A tryptophan near the end of the target's chain sits in a largely helical patch of methionines, alanines and other aromatic rings, edged by charged side chains. The target is a tetratricopeptide repeat protein from an unclassified Mesorhizobium, and this patch is the site for a 75-residue minibinder with three helices.

Target sequence: MGWALWEKNDCEAALTAMRKMSRIPSGAHRMVAGIHACLGNQREAKEALAVSLKDSPGDSISQQRKQWEKNYTAPGTLERWIGHMRFAGLPE

Starting binder: MPLTEAERRARLKERLADLAVRAGDAAEDTGSSAYASVHEQALFVLMQPPGEISLGAMRRRLERLERRVERLEAQ

This is the structural model for those sequences.
Amino acid sequence: MGWALWEKNDCEAALTAMRKMSRIPSGAHRMVAGIHACLGNQREAKEALAVSLKDSPGDSISQQRKQWEKNYTAPGTLERWIGHMRFAGLPE
Amino acid sequence: MPLTEAERRARLKERLADLAVRAGDAAEDTGSSAYASVHEQALFVLMQPPGEISLGAMRRRLERLERRVERLEAQ
């Protein structure tokens, strides 16, 4: 399945932002995983998620739904994020 | 000369990316979960496609996050 070209460009902008930081904060490796999942980089997404889970071993699909549901979003937006987390290997 | 909606959205995305970097660096420097939360939320909004978040909602979220960083930095 292909992605829309502009969606890929937005996630590349997010990746560029992460790379401008001198170090990835321990709480941010989940975001790196999600960005790589958006770009289709499964190996990198799995690697970043493994780092995230060392710091947050109880994280899960359930916890990601809980974290983001109160901040907003449209249901499709949340399900896109959850899809990225599954692609990266986050357990239910 | 007024900006198009696409141009306004692009400018908001630039501000979100800058805020994510600023908050991410501050989170690493301080160990603060508050800065980490701003970092994550800014990136989440940045990655949303235009059909999933309105221009106004994006702007309101950005402004809220900017105020949180300003308060954290002022202490």

Every structure and binding outcome here is computed, and none has been measured. That tryptophan, the target's Trp81, meets Phe44 and Met47 of the binder's second helix, while the binder's first helix runs past the target's Ala17, Met21 and Pro25. Each step makes one swap in the binder and compares it with the running best, initially the starting design.

The first step swaps Met47 to Tyr. The methionine lies among the target's Cys11, Ala14, Ile35 and Trp81. The prediction is unfavorable, and the starting design stays. The variant cannot be placed on the target with confidence, so it has no new contacts to read. A plausible reason is that methionine can bend to fit a recess where a rigid ring cannot.

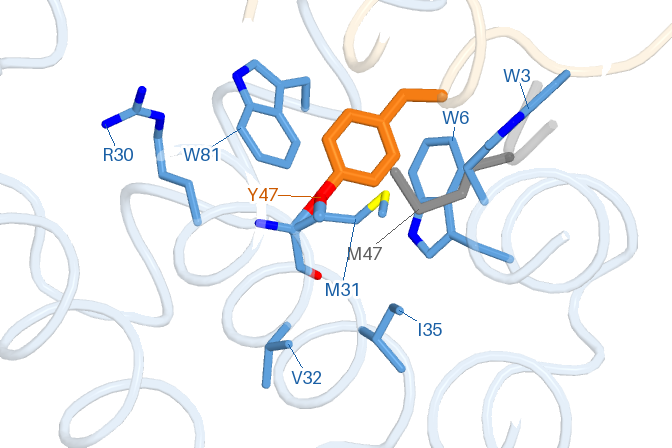
Met47 to Tyr, with the old side chain in gray, the new one in orange and target residues, including Met31, Ile35 and Trp81, in blue. Only one of the repeated predictions is pictured each time, with dashes for its possible hydrogen bonds; the text follows the consensus of the predictions, so the two can differ.

Next comes Ala17 to Val in the first helix, where the alanine only grazes the target's own Ala17. Introducing valine is predicted to raise binding, and this design becomes the running best. Val17 rests against the target's Ala13 and Ala17, and the binder's Leu46 also reaches Ala13, although a few contacts elsewhere drop away. Alanines leave a low, nonpolar stretch on a helix surface, and valine's extra methyl groups probably fill the space above it.

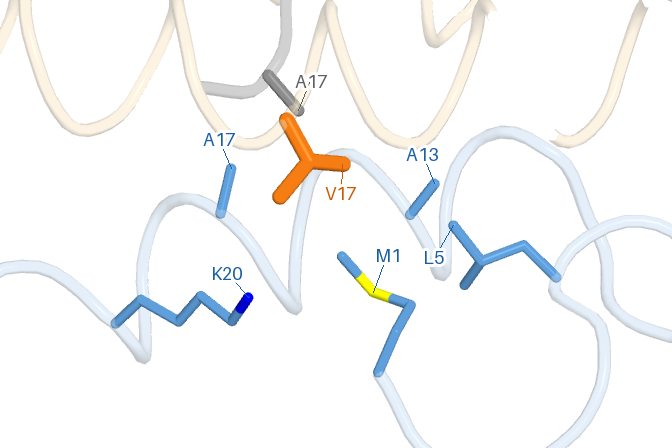
Ala17 to Val, near the target's Ala13, Ala17 and Lys20.

With Val17 in place, the next step again swaps Met47 to Tyr. Here the methionine touches the target's Cys11 and Ile35. Bearing this swap, the binder is predicted to bind less strongly than the running best. No reliable complex emerges, which suggests that the change in the first helix has not made this recess hospitable to a ring.

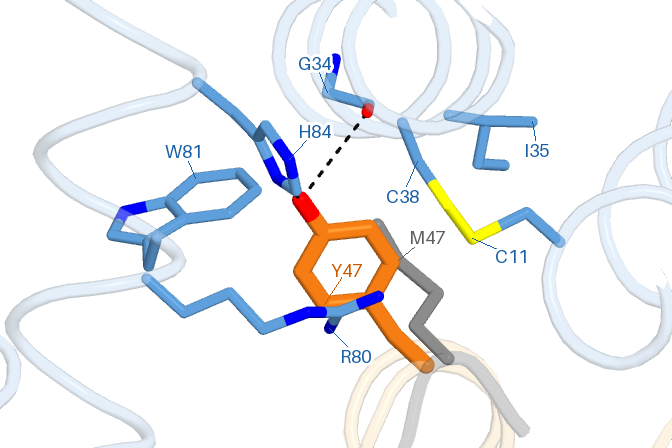
Met47 to Tyr, with the target's Cys11, Ile35, Trp81 and His84.

Gly24 to Leu adds a side chain where the first helix just brushes the target's Met21 and Pro25. By prediction, the swap makes the binder bind far worse, and it is dropped. The variant has no dependable placement. A glycine with few contacts can look like an empty spot to fill, but it may be what lets the two backbones approach, in which case leucine would wedge them apart.

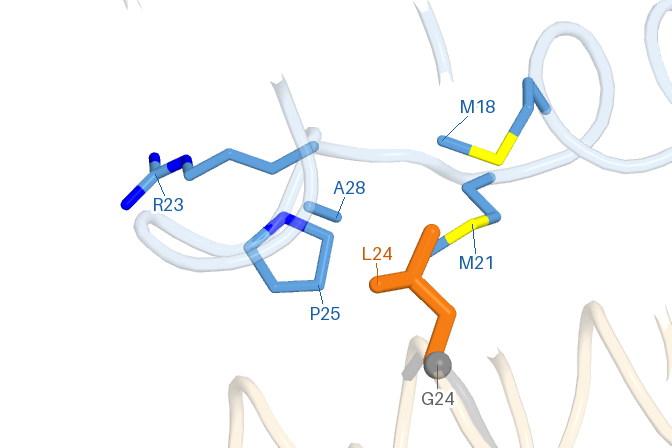
Gly24 to Leu, laid onto the earlier design's pose beside the target's Met21, Arg23 and Pro25.

In the second helix, Leu46 to Arg replaces a side chain that covers the target's Ala13 and Ala14. This variant's predicted binding falls far below the running best. Its position on the target is uncertain, so any explanation rests on the old contacts. Alanine methyl groups offer nothing to compensate a charge, and arginine probably suits them much less well than leucine does.

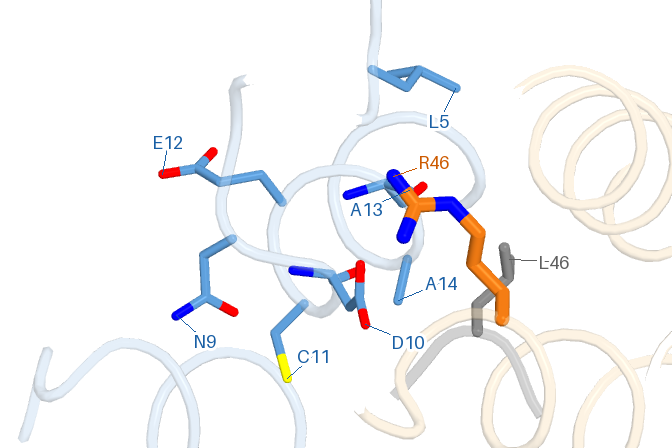
Leu46 to Arg, laid onto the earlier design's pose near the target's Asp10, Ala13 and Ala14.

The following step swaps Glu28 to Tyr. The glutamate lies against the target's Arg23 and Pro25 and forms a salt bridge with that arginine. The binder carrying tyrosine is predicted to outperform the running best, and takes its place with both Val17 and Tyr28. The salt bridge is gone, but the ring still contacts Arg23 and Pro25. Aromatic faces pair well with proline rings and arginine side chains, and that broad contact may be worth more than a charge pair at the edge of the site.

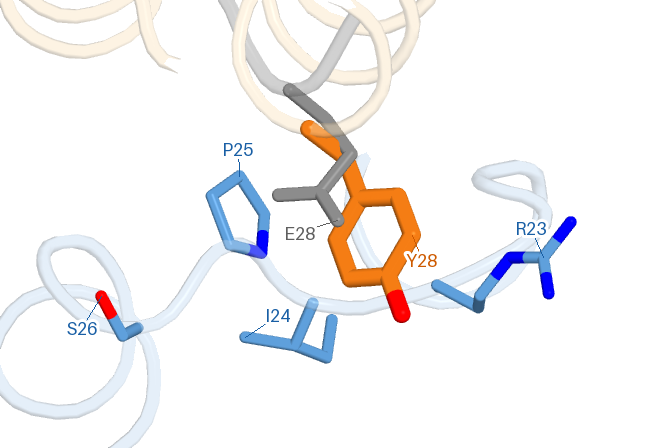
Glu28 to Tyr, beside the target's Arg23, Ile24 and Pro25.

On this background, the swap is once more Met47 to Tyr, with the methionine touching the target's Cys11, Ala14, Ile35 and Trp81. The computed effect is strongly unfavorable, and methionine stays. This time the new contacts can be read: tyrosine keeps Cys11 and Trp81 and hydrogen bonds to the target's His84, but leaves Ala14 and Ile35. The new bond apparently does not repay a poorer fit in the nonpolar recess.

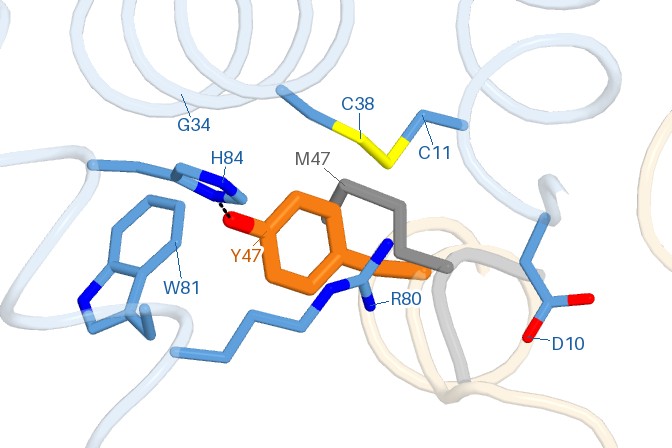
Met47 to Tyr, among the target's Cys11, Gly34, Trp81 and His84.

Arg61 to Gln moves to the third helix, where the arginine makes only glancing contact with the target's Asn71. Introducing glutamine is expected to lower binding, so the arginine is kept. Gln61 finds no lasting partner on the target, and the binder's Lys13 slips off the target's Trp6. These small changes do not really explain the result.

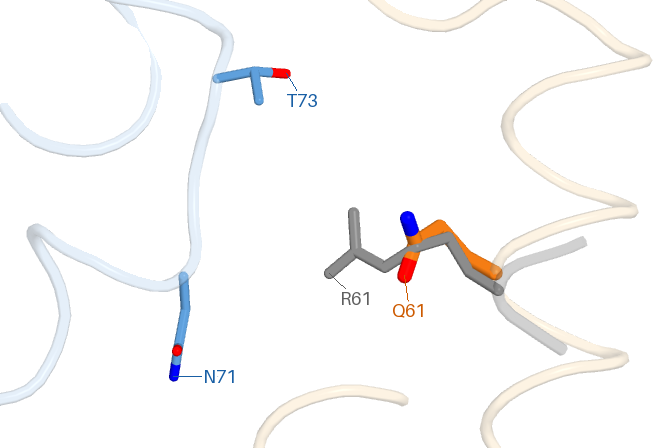
Arg61 to Gln, near the target's Asn71 and Thr73.

Glu52 to Lys reverses a charge in the loop after the second helix. The glutamate hydrogen bonds to the target's Thr77 and forms a salt bridge with its Arg80. With lysine, the binder is predicted to bind with about the same strength, and the running best is unchanged. Lys52 hydrogen bonds to the backbone of the target's Pro75 instead, and the backbone of the binder's Met47 gains a bond to Arg80. Either the salt bridge contributes little, or the new bonds make up for it.

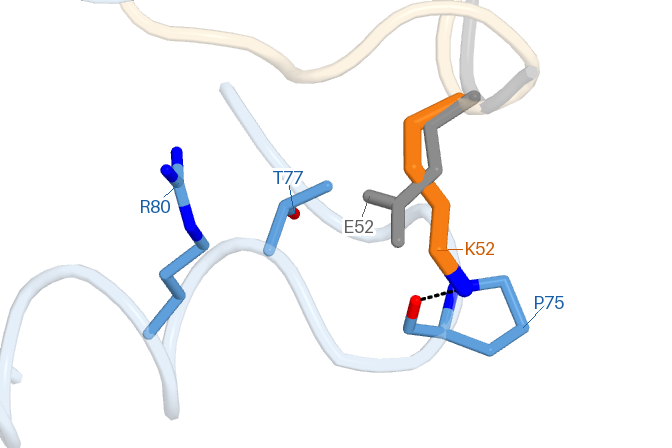
Glu52 to Lys, with the target's Pro75, Thr77 and Arg80.

Val17 to Gln revisits the valine lying over the target's Ala13 and Ala17. This swap is predicted to make the binder bind far worse, and Val17 remains. No trustworthy arrangement of the complex is found. Glutamine is longer and ends in a polar amide that alanine side chains cannot satisfy. Together with the earlier gain from valine, this suggests a preference for a compact hydrophobic group.

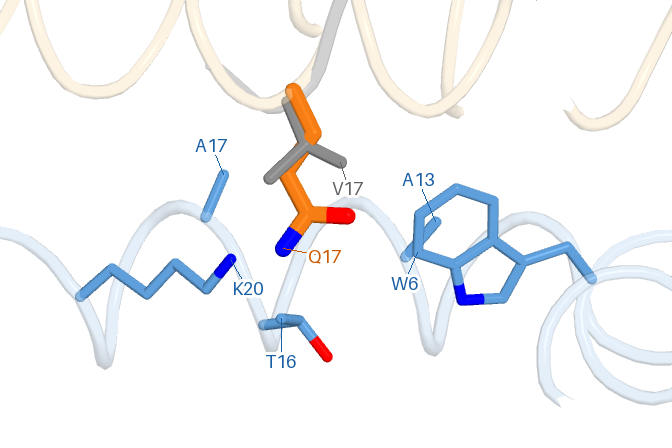
Val17 to Gln, laid onto the earlier design's pose near the target's Ala13, Thr16 and Ala17.

The next step takes Tyr28 to Ile, replacing the ring that leans on the target's Arg23 and Pro25. In modelled binding, the variant underperforms the running best and is set aside. Isoleucine still touches Arg23 and Pro25, although the binder's Asp25 loses a hydrogen bond to the backbone of the target's Ser22. Since tyrosine does better than both glutamate and isoleucine, its advantage probably comes from the flat ring or its hydroxyl, beyond simple hydrophobicity.

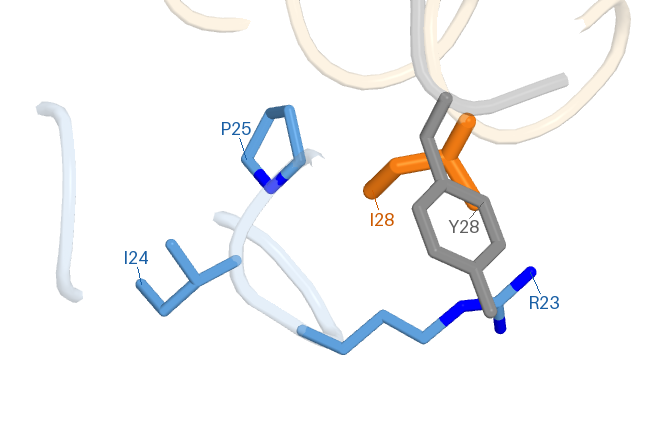
Tyr28 to Ile, beside the target's Arg23, Ile24 and Pro25.

Val21 to Asp changes a first-helix residue nestled among the target's Ala17, Lys20 and Met21. The binder carrying aspartate is predicted to fall far short of the running best. It cannot be confidently positioned on the target. Although Lys20 offers an opposite charge nearby, the carboxylate would also have to shed water against alanine and methionine, which is probably the larger cost.

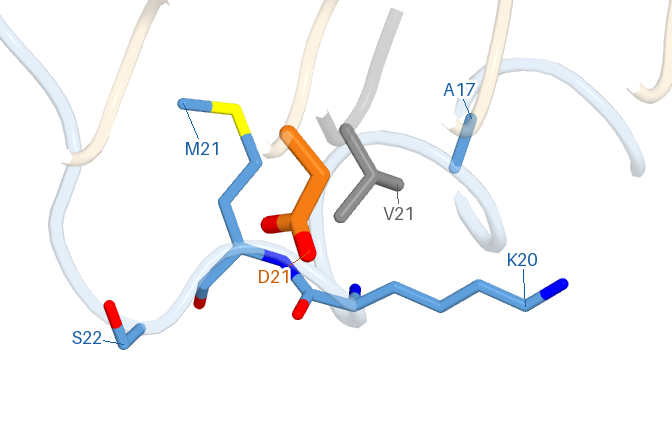
Val21 to Asp, laid out with the target's Ala17, Lys20, Met21 and Ser22.

Leu43 to Trp enlarges a second-helix side chain surrounded by the target's Ala14, Met18 and Met31. The prediction is highly unfavorable, and leucine stays. The variant settles into no credible complex. Tryptophan is hydrophobic too, so the likely difficulty is shape: its double ring may not fit without lifting the helix off the target.

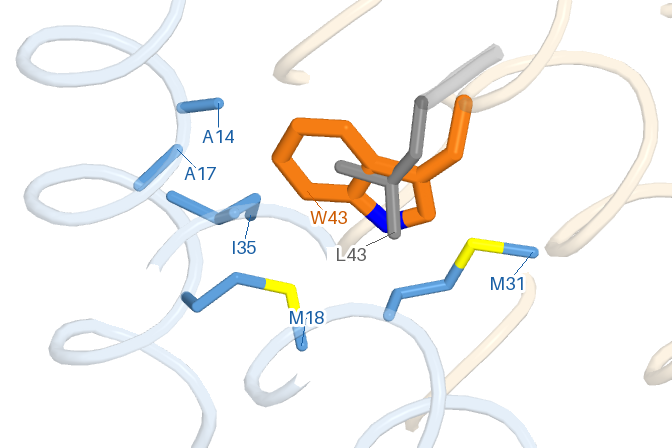
Leu43 to Trp, among the target's Ala14, Met18, Met31 and Ile35.

Leu43 to Val puts a smaller residue in that same space between the target's Ala14, Met18 and Met31. Introducing valine is predicted to lower binding, though less severely than tryptophan, and it is not kept. Val43 touches the target's Met31 and Ile35 but no longer reaches Ala14 or Met18. Neighboring binder residues pick up contacts without recovering the loss. With both a larger and a smaller residue doing worse, the pocket seems sized for leucine.

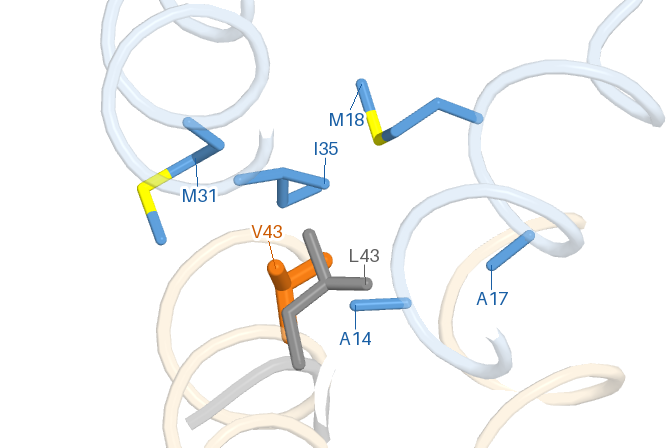
Leu43 to Val, among the target's Ala14, Met18, Met31 and Ile35.

Leu46 to Val shortens the side chain spread over the target's Ala13 and Ala14. Bearing this swap, the binder is expected to bind much less strongly, so Leu46 remains. Valine only skims the target's Asp10 and Ala13 and loses Ala14. Read alongside the arginine result, this suggests that the position needs both nonpolar character and enough reach. The valine that helps at position 17 appears too short from this helix.

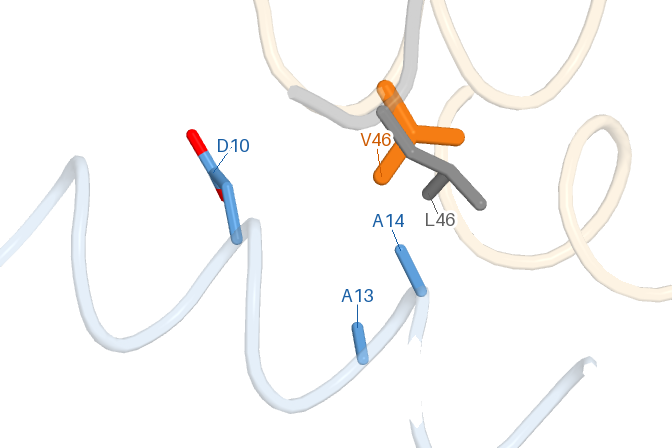
Leu46 to Val, near the target's Asp10, Ala13 and Ala14.

The next swap is Glu40 to Leu. The glutamate lies along the target's Met31 and Trp68 and ends in a salt bridge to its Arg30. The change makes predicted binding far worse, and it is discarded. Leucine keeps Met31 and Trp68 and adds the target's Ala28, but cannot pair with Arg30. Glutamate probably serves both parts of this surface, with its carbon stem against the nonpolar residues and its charge at the arginine.

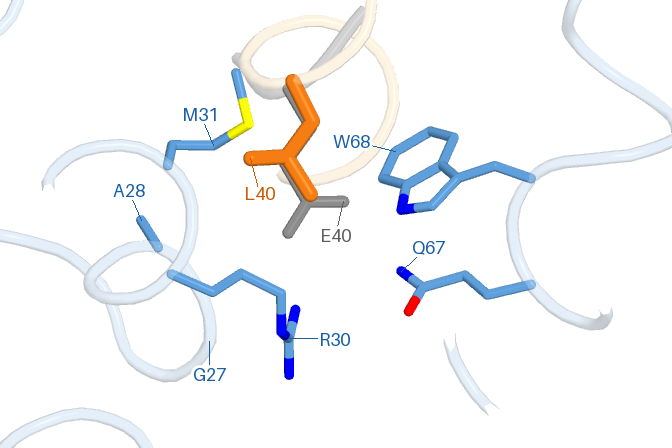
Glu40 to Leu, with the target's Arg30, Met31, Gln67 and Trp68.

Glu52 to Leu returns to the loop glutamate that bonds with the target's Thr77 and Arg80. This variant's predicted binding outperforms the running best, and Leu52 is carried forward with Val17 and Tyr28. Leucine lies across the target's Gly76, Thr77 and Arg80. Elsewhere some packing shifts, and hydrogen bonds appear from the binder's Tyr28 and Glu40 to the target's Arg23 and Gln67, respectively. As glutamate and lysine fare alike here, covering this surface seems to matter more than carrying either charge.

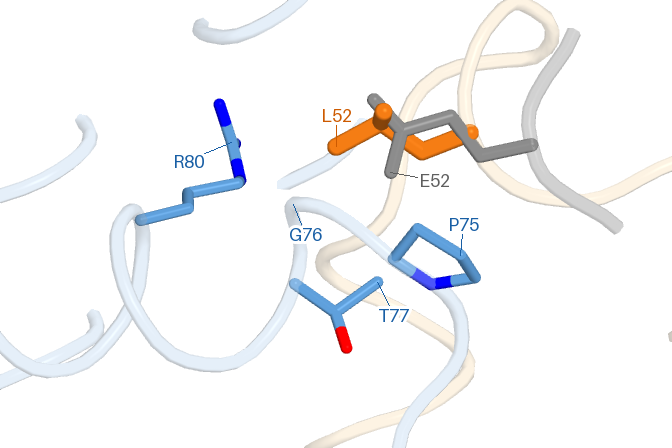
Glu52 to Leu, beside the target's Gly76, Thr77 and Arg80.

With Leu52 present, the step is again Met47 to Tyr. The methionine now contacts the target's Cys11, Gly34, Ile35 and Trp81, and its backbone hydrogen bonds to the target's Arg80. The binder carrying tyrosine is predicted to trail the running best by a wide margin, and methionine is retained. The ring keeps most of these partners and bonds to the target's His84, but again loses Ile35. The binder's His39 and Glu40 also lose touch with the target's Met18 and Met31, respectively, hinting that the ring disturbs how the helix sits.

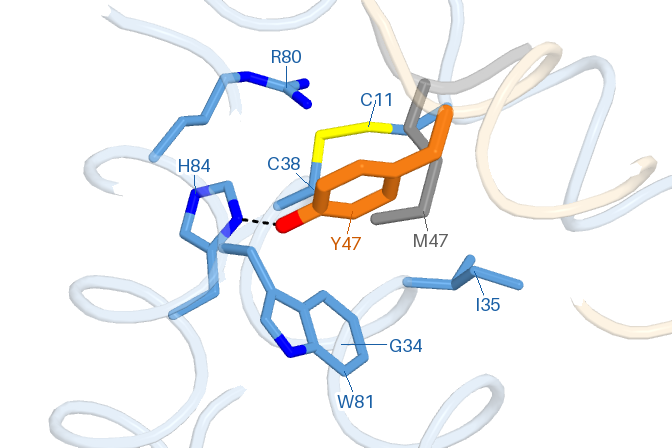
Met47 to Tyr, among the target's Cys11, Ile35, Arg80, Trp81 and His84.

His39 to Gln replaces a ring that lies against the target's Met18 and Met21. The computed effect is strongly unfavorable, and histidine stays. Glutamine keeps only Met21. In addition, the binder's Tyr28 loses its hydrogen bond to the target's Arg23, and the binder's Phe44 parts from the target's Trp68. A flat ring probably fits against the methionines better than a flexible amide, and may help steady the surrounding interface.

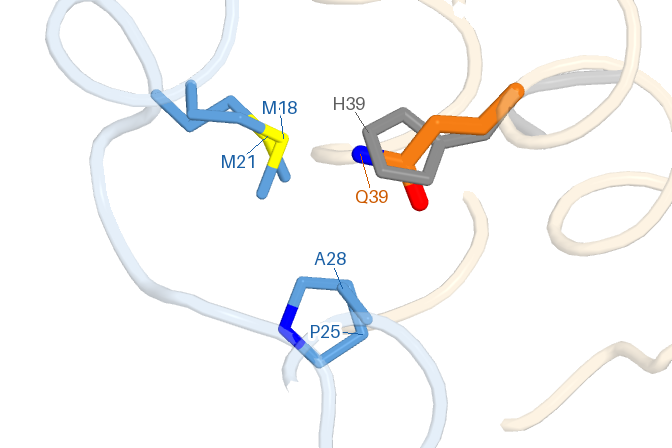
His39 to Gln, with the target's Met18, Met21, Pro25 and Ala28.

The best design overall carries Ala17 to Val, Glu28 to Tyr and Glu52 to Leu. It is predicted to bind far better than the starting design, and its interface is modelled with confidence.

Final binder: MPLTEAERRARLKERLVDLAVRAGDAAYDTGSSAYASVHEQALFVLMQPPGLISLGAMRRRLERLERRVERLEAQ

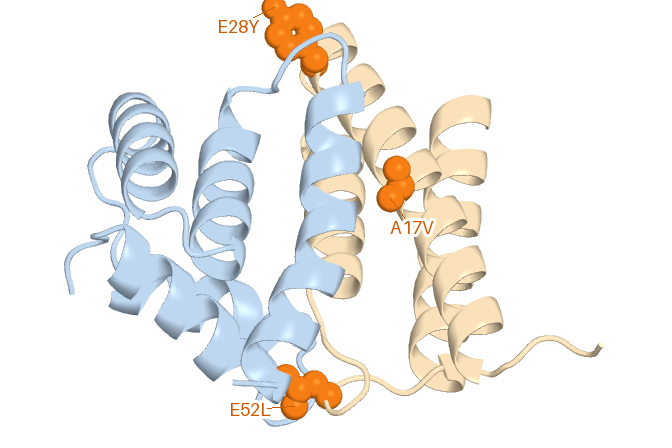
The final complex, with the target in pale blue, the binder in pale orange and the side chains that differ from the start as orange spheres.

For this target, the predictions favor a closely fitted, mostly nonpolar second helix. They prefer Leu43 between the target's Met18 and Met31, Leu46 over its Ala13 and Ala14, flexible Met47 beside its Ile35 and Trp81, and the ring of His39 against its Met18 and Met21. The binder's Phe44 sits among the target's Trp68, Tyr72, Thr77 and Trp81, though no swap tests it. Along the first helix, they favor compact hydrophobic residues at 17 and 21, glycine at 24, and tyrosine at 28 against the target's Arg23 and Pro25.

Salt bridges need judging one at a time. The predictions favor keeping the binder's Glu40 paired with the target's Arg30, but prefer tyrosine at 28 and leucine at 52 to the glutamates that start there. They also prefer arginine to glutamine at 61, for unclear reasons. What they disfavor is added bulk at binder positions 24, 43 and 47, shortening the leucines at 43 and 46, and polar or charged groups at 17, 21 and 46, where the binder faces the target's alanines.